# Fitting a nanobody to a STAS domain

The target, a STAS domain-containing protein: MTHSSFLQDELKIVEQIDGDQVILKLNGALSVTTVPYFRQAVQPFIDRKLSAIVLDFEGVTKIVSRGVGAAIDMAVQAKKQGGKLRLENVGKYGRSLYIQGVHLVAEVPELEGFEP

The starting binder, a 120-residue nanobody: QLQLVESGGGLVQPGGSLRLSCEASGFTFSISRMGWYRQAPGKQRELVAYITSGGSTNYADSVKGRFTISRDNAKNTVYLQMNSLRPEDTAIYYCAKLYRLGDSVEADYWGKGTPVTVSS

The site is largely acidic. Target D56 and E88 lie on strands alongside hydrophobic I23 and V54, loops supply E58, N89, G91, K92 and E112, and a helix carries P109 and E110. The nanobody meets this surface mainly through two loops, CDR1 and CDR3. Numbering is sequential along each chain, not by an antibody scheme.

All structures and outcomes here are computed predictions, not measurements. Each variant is made from the running best, initially the starting binder, and its substitutions carry forward only if it ranks higher.

## CDR1 and target E58 and E88

In terms of predicted binding, I31L with R33Y is a step backward from the running best. Binder I31 rests against target I23, D56 and E88, while binder R33 forms a salt bridge with target E58. Leucine branches differently and tyrosine has no positive charge, so either could be responsible. The variant cannot be placed reliably, leaving its new contacts unknown.

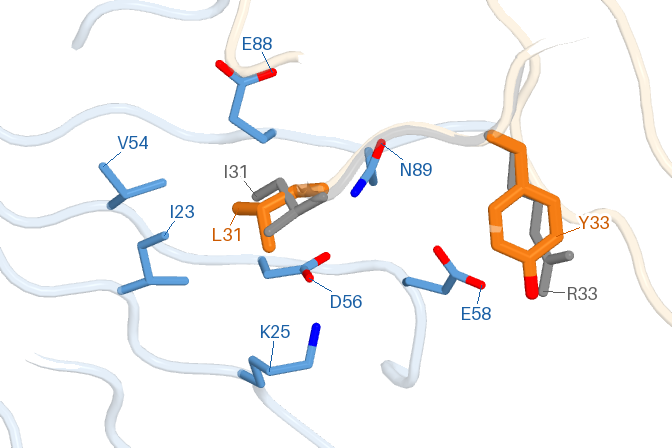
I31L and R33Y laid onto the earlier pose near target I23, D56 and E58, with old side chains gray, new ones orange and target residues blue. These views use one predicted model apiece and draw its polar contacts as dashes; the discussion ignores those that don't recur across predictions.

Owing to T28I, the complex is predicted to weaken. Binder T28 hydrogen-bonds to target E88 through both backbone and side chain. No dependable pose emerges for isoleucine, but it is larger and has no hydroxyl, which plausibly spoils that fit.

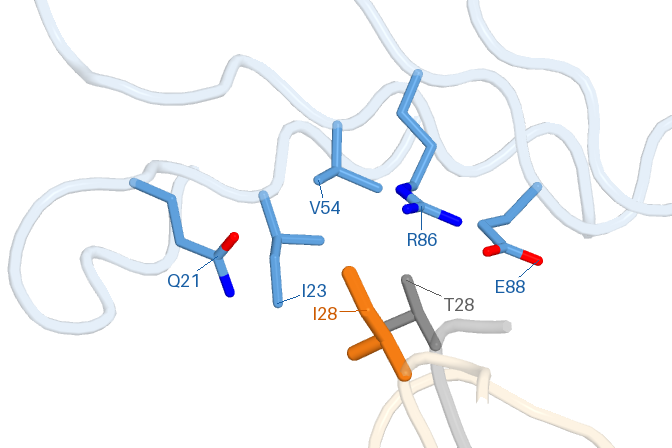
T28I beside target V54, R86 and E88.

When introduced together, T28Y and Y99Q impair predicted binding. Tyrosine holds its hydroxyl much farther out than the threonine that bonds to target E88. In CDR3, glutamine replaces a ring lying against target G91. Where either new side chain settles is uncertain.

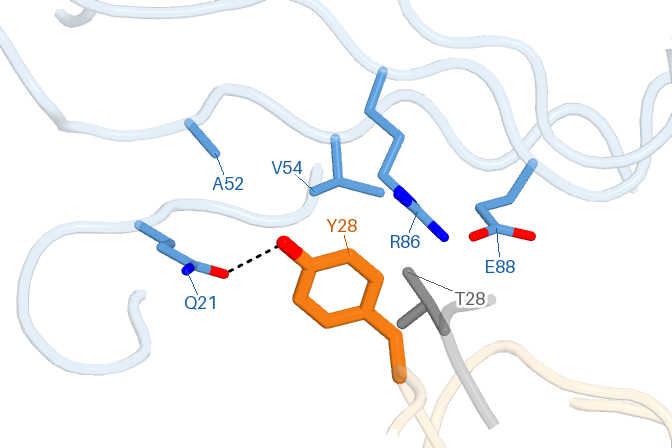
T28Y beside target Q21, R86 and E88.

## Both loops, from target I23 to G91

Due to Y99R, the modelled interaction is undermined. Target G91 has no side chain, so it offers a flat resting place for the binder's ring. Arginine gives up that ring and may bring positive charge near target K92, though its placement is unresolved.

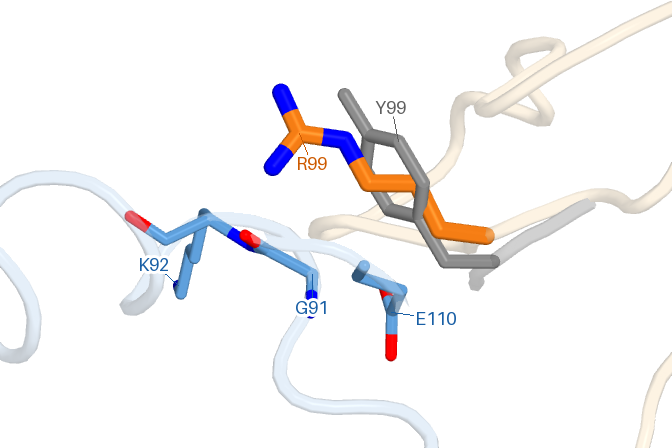
Y99R laid onto the earlier pose near target G91, K92 and E110.

For I31T with R100Y, predicted binding deteriorates relative to the running best. Threonine offers target I23 less hydrophobic surface, and tyrosine replaces a CDR3 arginine that hydrogen-bonds to the backbone of target E58. The pose is uncertain, and the two effects cannot be separated.

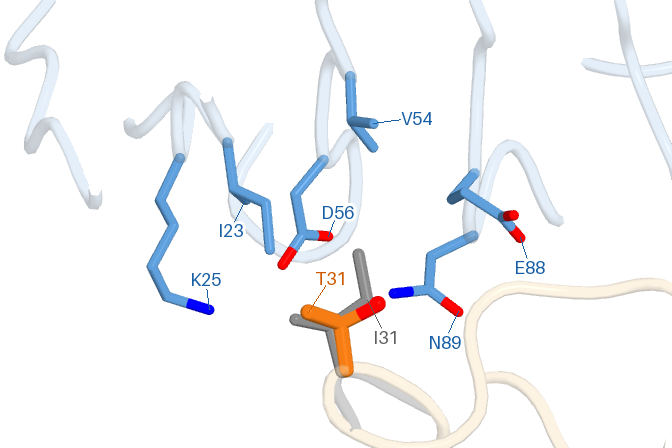
I31T laid onto the earlier pose near target I23, D56 and E88.

Against the target, T28F with I31H makes for a worse binder in the prediction. Both put rings where compact, branched side chains met the target's strands, and phenylalanine lacks the hydroxyl that bonded to target E88. Crowding is plausible, but no reliable pose confirms it.

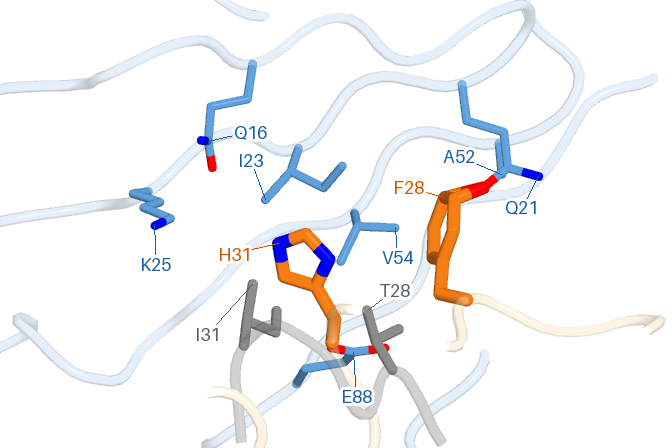
T28F and I31H near target I23, V54 and E88.

## Charges around target E110 and E58

For predicted binding, K97D with D108H in CDR3 is a step backward. Histidine removes a negative charge close to target E110, but aspartate adds one in place of binder K97, that glutamate's salt-bridge partner. The charge reversal may outweigh any relief, although the new arrangement is unresolved.

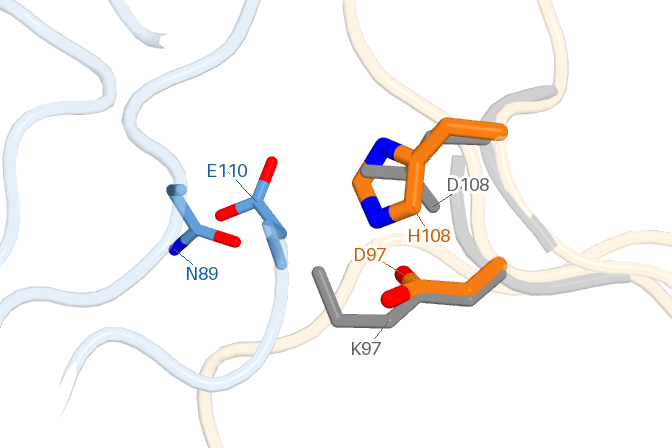
K97D and D108H laid onto the earlier pose near target N89 and E110.

Owing to S32T and R33Q in CDR1, the modelled complex weakens. Binder S32 only grazes target N89, whereas binder R33 pairs with target E58. Neutral glutamine cannot form that salt bridge, a likely cost, though the variant has no clear pose and threonine may contribute.

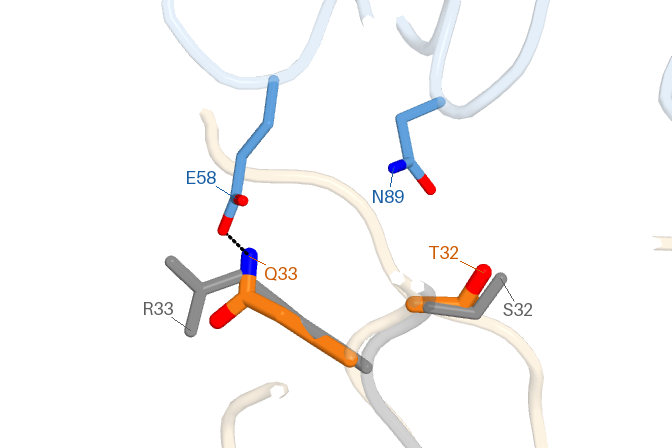
S32T and R33Q beside target E58 and N89.

Introduced together, F27Y and D108N greatly improve predicted binding, and this variant becomes the running best. In CDR1, either ring at position 27 lies against target P109. In CDR3, asparagine replaces a like-charge encounter with target E110 by a hydrogen bond. That looks the likelier source of the gain, though neither substitution is tested alone.

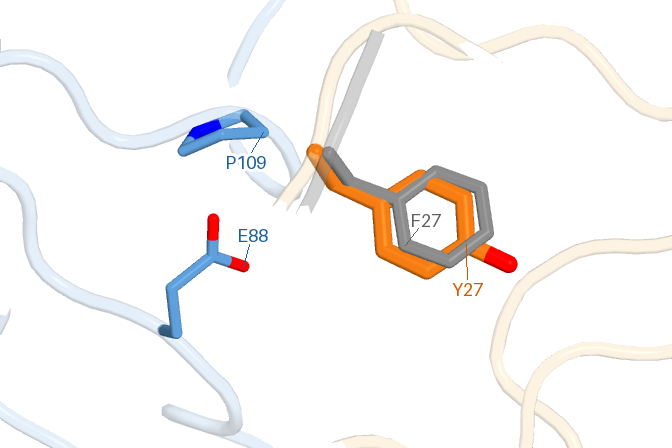
F27Y beside target E88 and P109.

## Binder position 28 and the target's strands

Due to T28H and Y99L, the predicted interaction is severely undermined. Histidine is bulkier than the threonine bonded to target E88, and leucine lacks a flat face to lay on target G91. Either could explain why the variant finds no convincing pose.

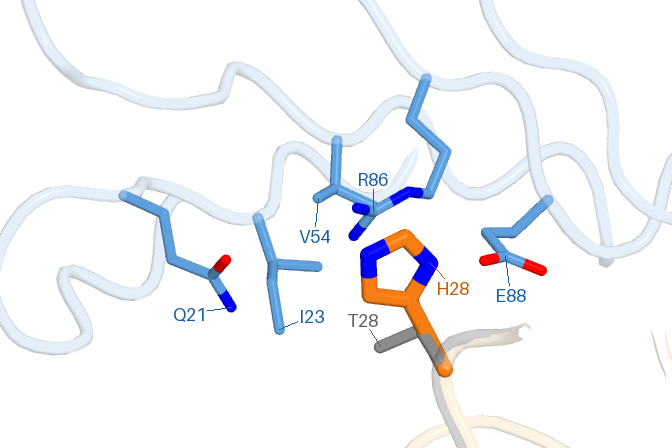
T28H laid onto the earlier pose near target V54, R86 and E88.

With T28R and R33A, predicted binding deteriorates sharply. Arginine might seem a natural partner for target E88, but it is much longer than the threonine it replaces, and alanine removes the salt bridge to target E58. No trustworthy pose shows a compensating contact.

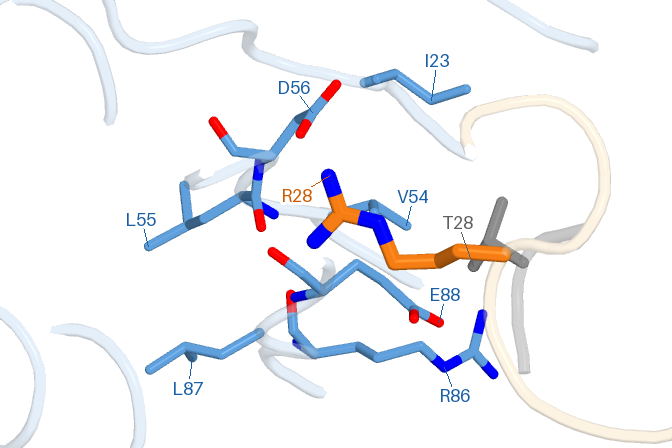
T28R laid onto the earlier pose near target D56, R86 and E88.

## CDR3 and target K92 and E110

L101V with N108D makes for a worse predicted binder. Binder L101 brushes target K92, while the shorter valine keeps no consistent contact. Aspartate at 108 loses the hydrogen bond to target E110 and again brings two acids together, supporting the idea that this position is better left neutral.

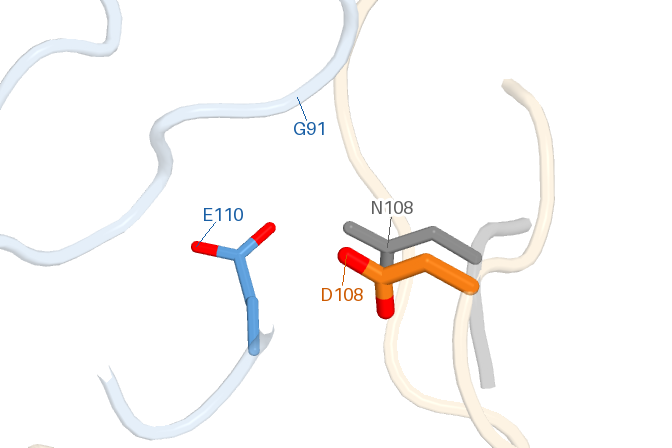
N108D beside target G91 and E110.

In terms of predicted binding, L101D is an improvement, and it joins the running best. Where leucine hardly reached target K92, aspartate sits against the lysine and forms a salt bridge. Even on an acidic site, an acid can apparently help when its immediate neighbour is positive.

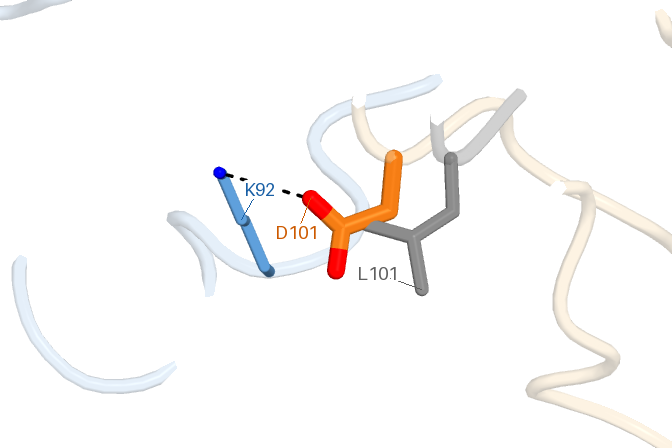
L101D beside target K92.

## CDR1 along target I23, R86 and E88

Owing to I31G, the complex is predicted to weaken greatly. Glycine removes the whole side chain that lay against target I23, D56 and E88. Its flexibility may also loosen the backbone hydrogen bond to target N89, though the variant's pose is undetermined.

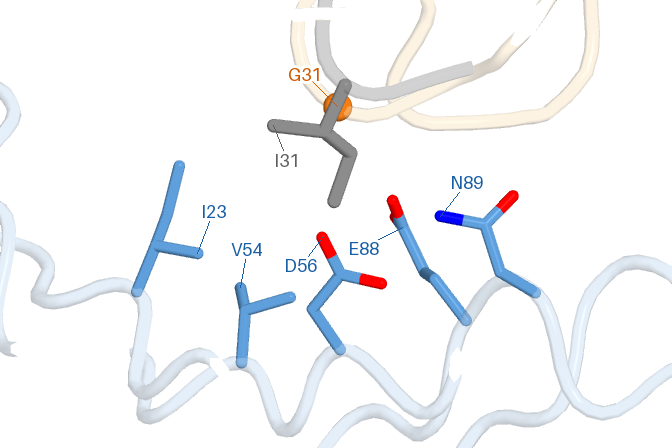
I31G near target I23, D56, E88 and N89.

When introduced into this binder, G26A and T28S badly impair predicted binding. Binder T28 now hydrogen-bonds to target R86 as well as E88, and binder G26 skims target P109. Serine keeps the hydroxyl but loses a methyl group that may orient it, while alanine could restrict the loop's backbone. Without a reliable pose, both explanations remain open.

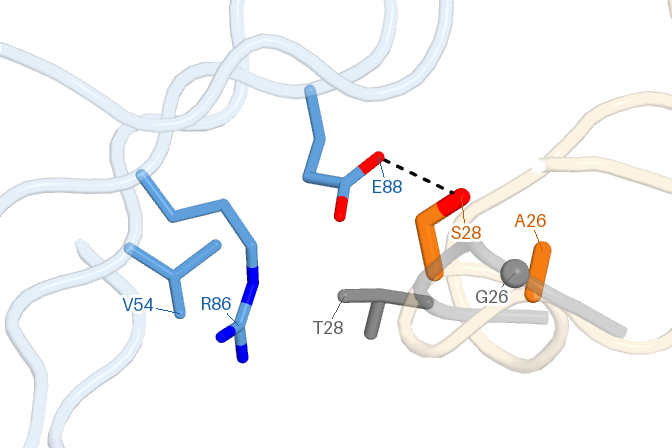
G26A and T28S with target V54, R86 and E88.

## Around target N89, G91, K92 and P109

Due to R100Y and D101W, the modelled interaction is heavily undermined. Binder R100 makes only glancing contact with target E58 and G59 in the running best, but binder D101 holds the salt bridge to target K92. Losing that pair probably hurts, and two large rings may be hard to accommodate. Their placement is unknown.

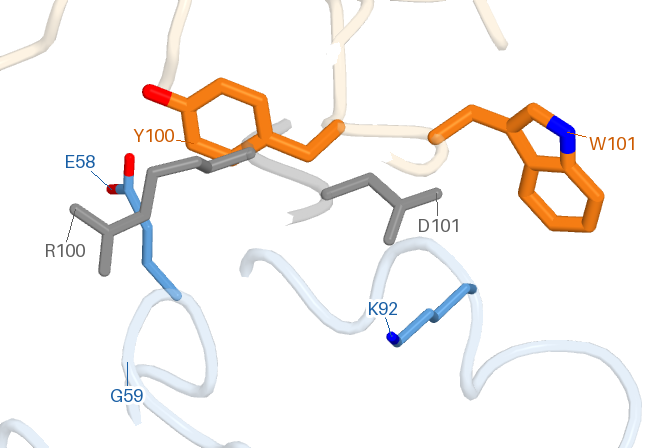
R100Y and D101W near target E58, G59 and K92.

For Y27I with Y99F, predicted binding improves, and both carry forward. Binder I27 still meets target P109, so that contact needs no ring, and binder F99 covers target G91 and K92 as tyrosine did. Elsewhere, binder T28 and I31 stop packing against target E88, and binder K97 loses its salt bridge to target E110. More hydrophobic side chains may suit these spots, but the contacts alone do not explain the gain.

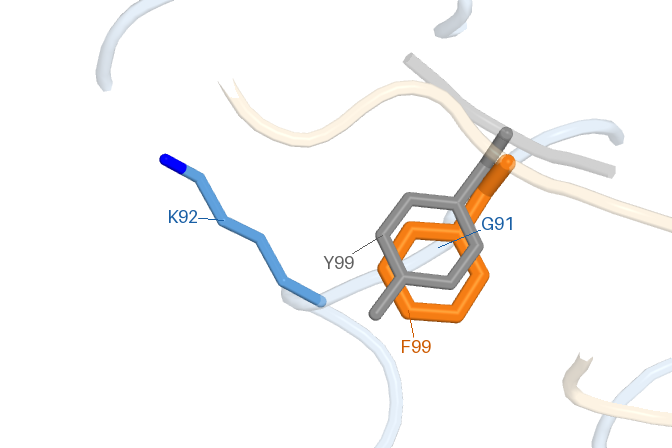
Y99F beside target G91 and K92.

Against the target, S32Y with F99Y makes for a far worse predicted binder. Binder S32 scarcely reached target N89, whereas tyrosine presses against and hydrogen-bonds to both E88 and N89. Binder position 99 keeps its partners, and binder K97 trades a hydrogen bond with target N89 for a salt bridge with target E110. These contacts do not account for the drop, a reminder that a fuller interface need not rank higher.

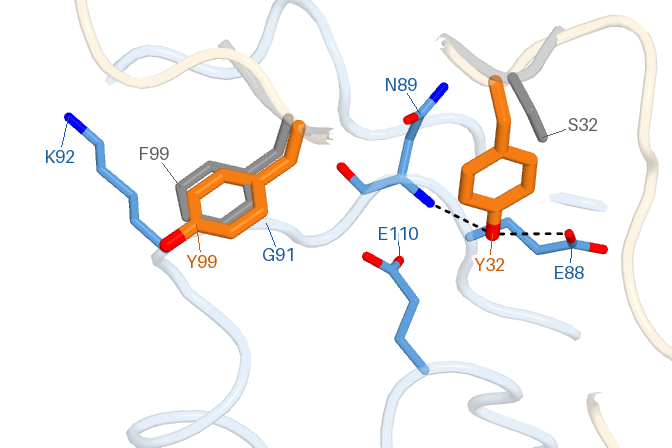
S32Y and F99Y near target E88, N89, G91 and K92.

## The whole interface

The best design overall carries F27I, Y99F, L101D and D108N relative to the start. It has a confidently modelled interface and is predicted to bind far better than the starting binder.

Its sequence: QLQLVESGGGLVQPGGSLRLSCEASGITFSISRMGWYRQAPGKQRELVAYITSGGSTNYADSVKGRFTISRDNAKNTVYLQMNSLRPEDTAIYYCAKLFRDGDSVEANYWGKGTPVTVSS

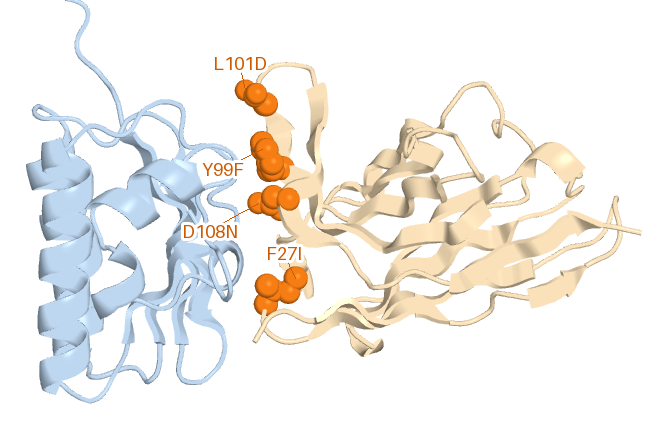
The final complex, with the target pale blue, the binder pale orange and side chains that differ from the start as orange spheres.

In the binder's CDR1, the predictions favor threonine at 28 to hydrogen-bond with target E88, and isoleucine at 31 to cover target I23 and D56. Every variant replacing either ranks lower. They also favor a hydrophobic side chain at 27 against target P109 and arginine at 33 opposite target E58, although both positions change only in pairs.

In CDR3, they favor an aromatic ring at 99 over target G91 and K92, aspartate at 101 beside target K92, and lysine at 97 with a neutral amide at 108 near target E110. Of the retained substitutions, only L101D shows its predicted benefit alone.

The predictions argue against bulk at binder position 28, and probably at 32, as well as against stripping the side chain from 31 or placing an acid next to target E110. Above all, they favor a compact fit along the target's strands and charges matched to their immediate neighbours.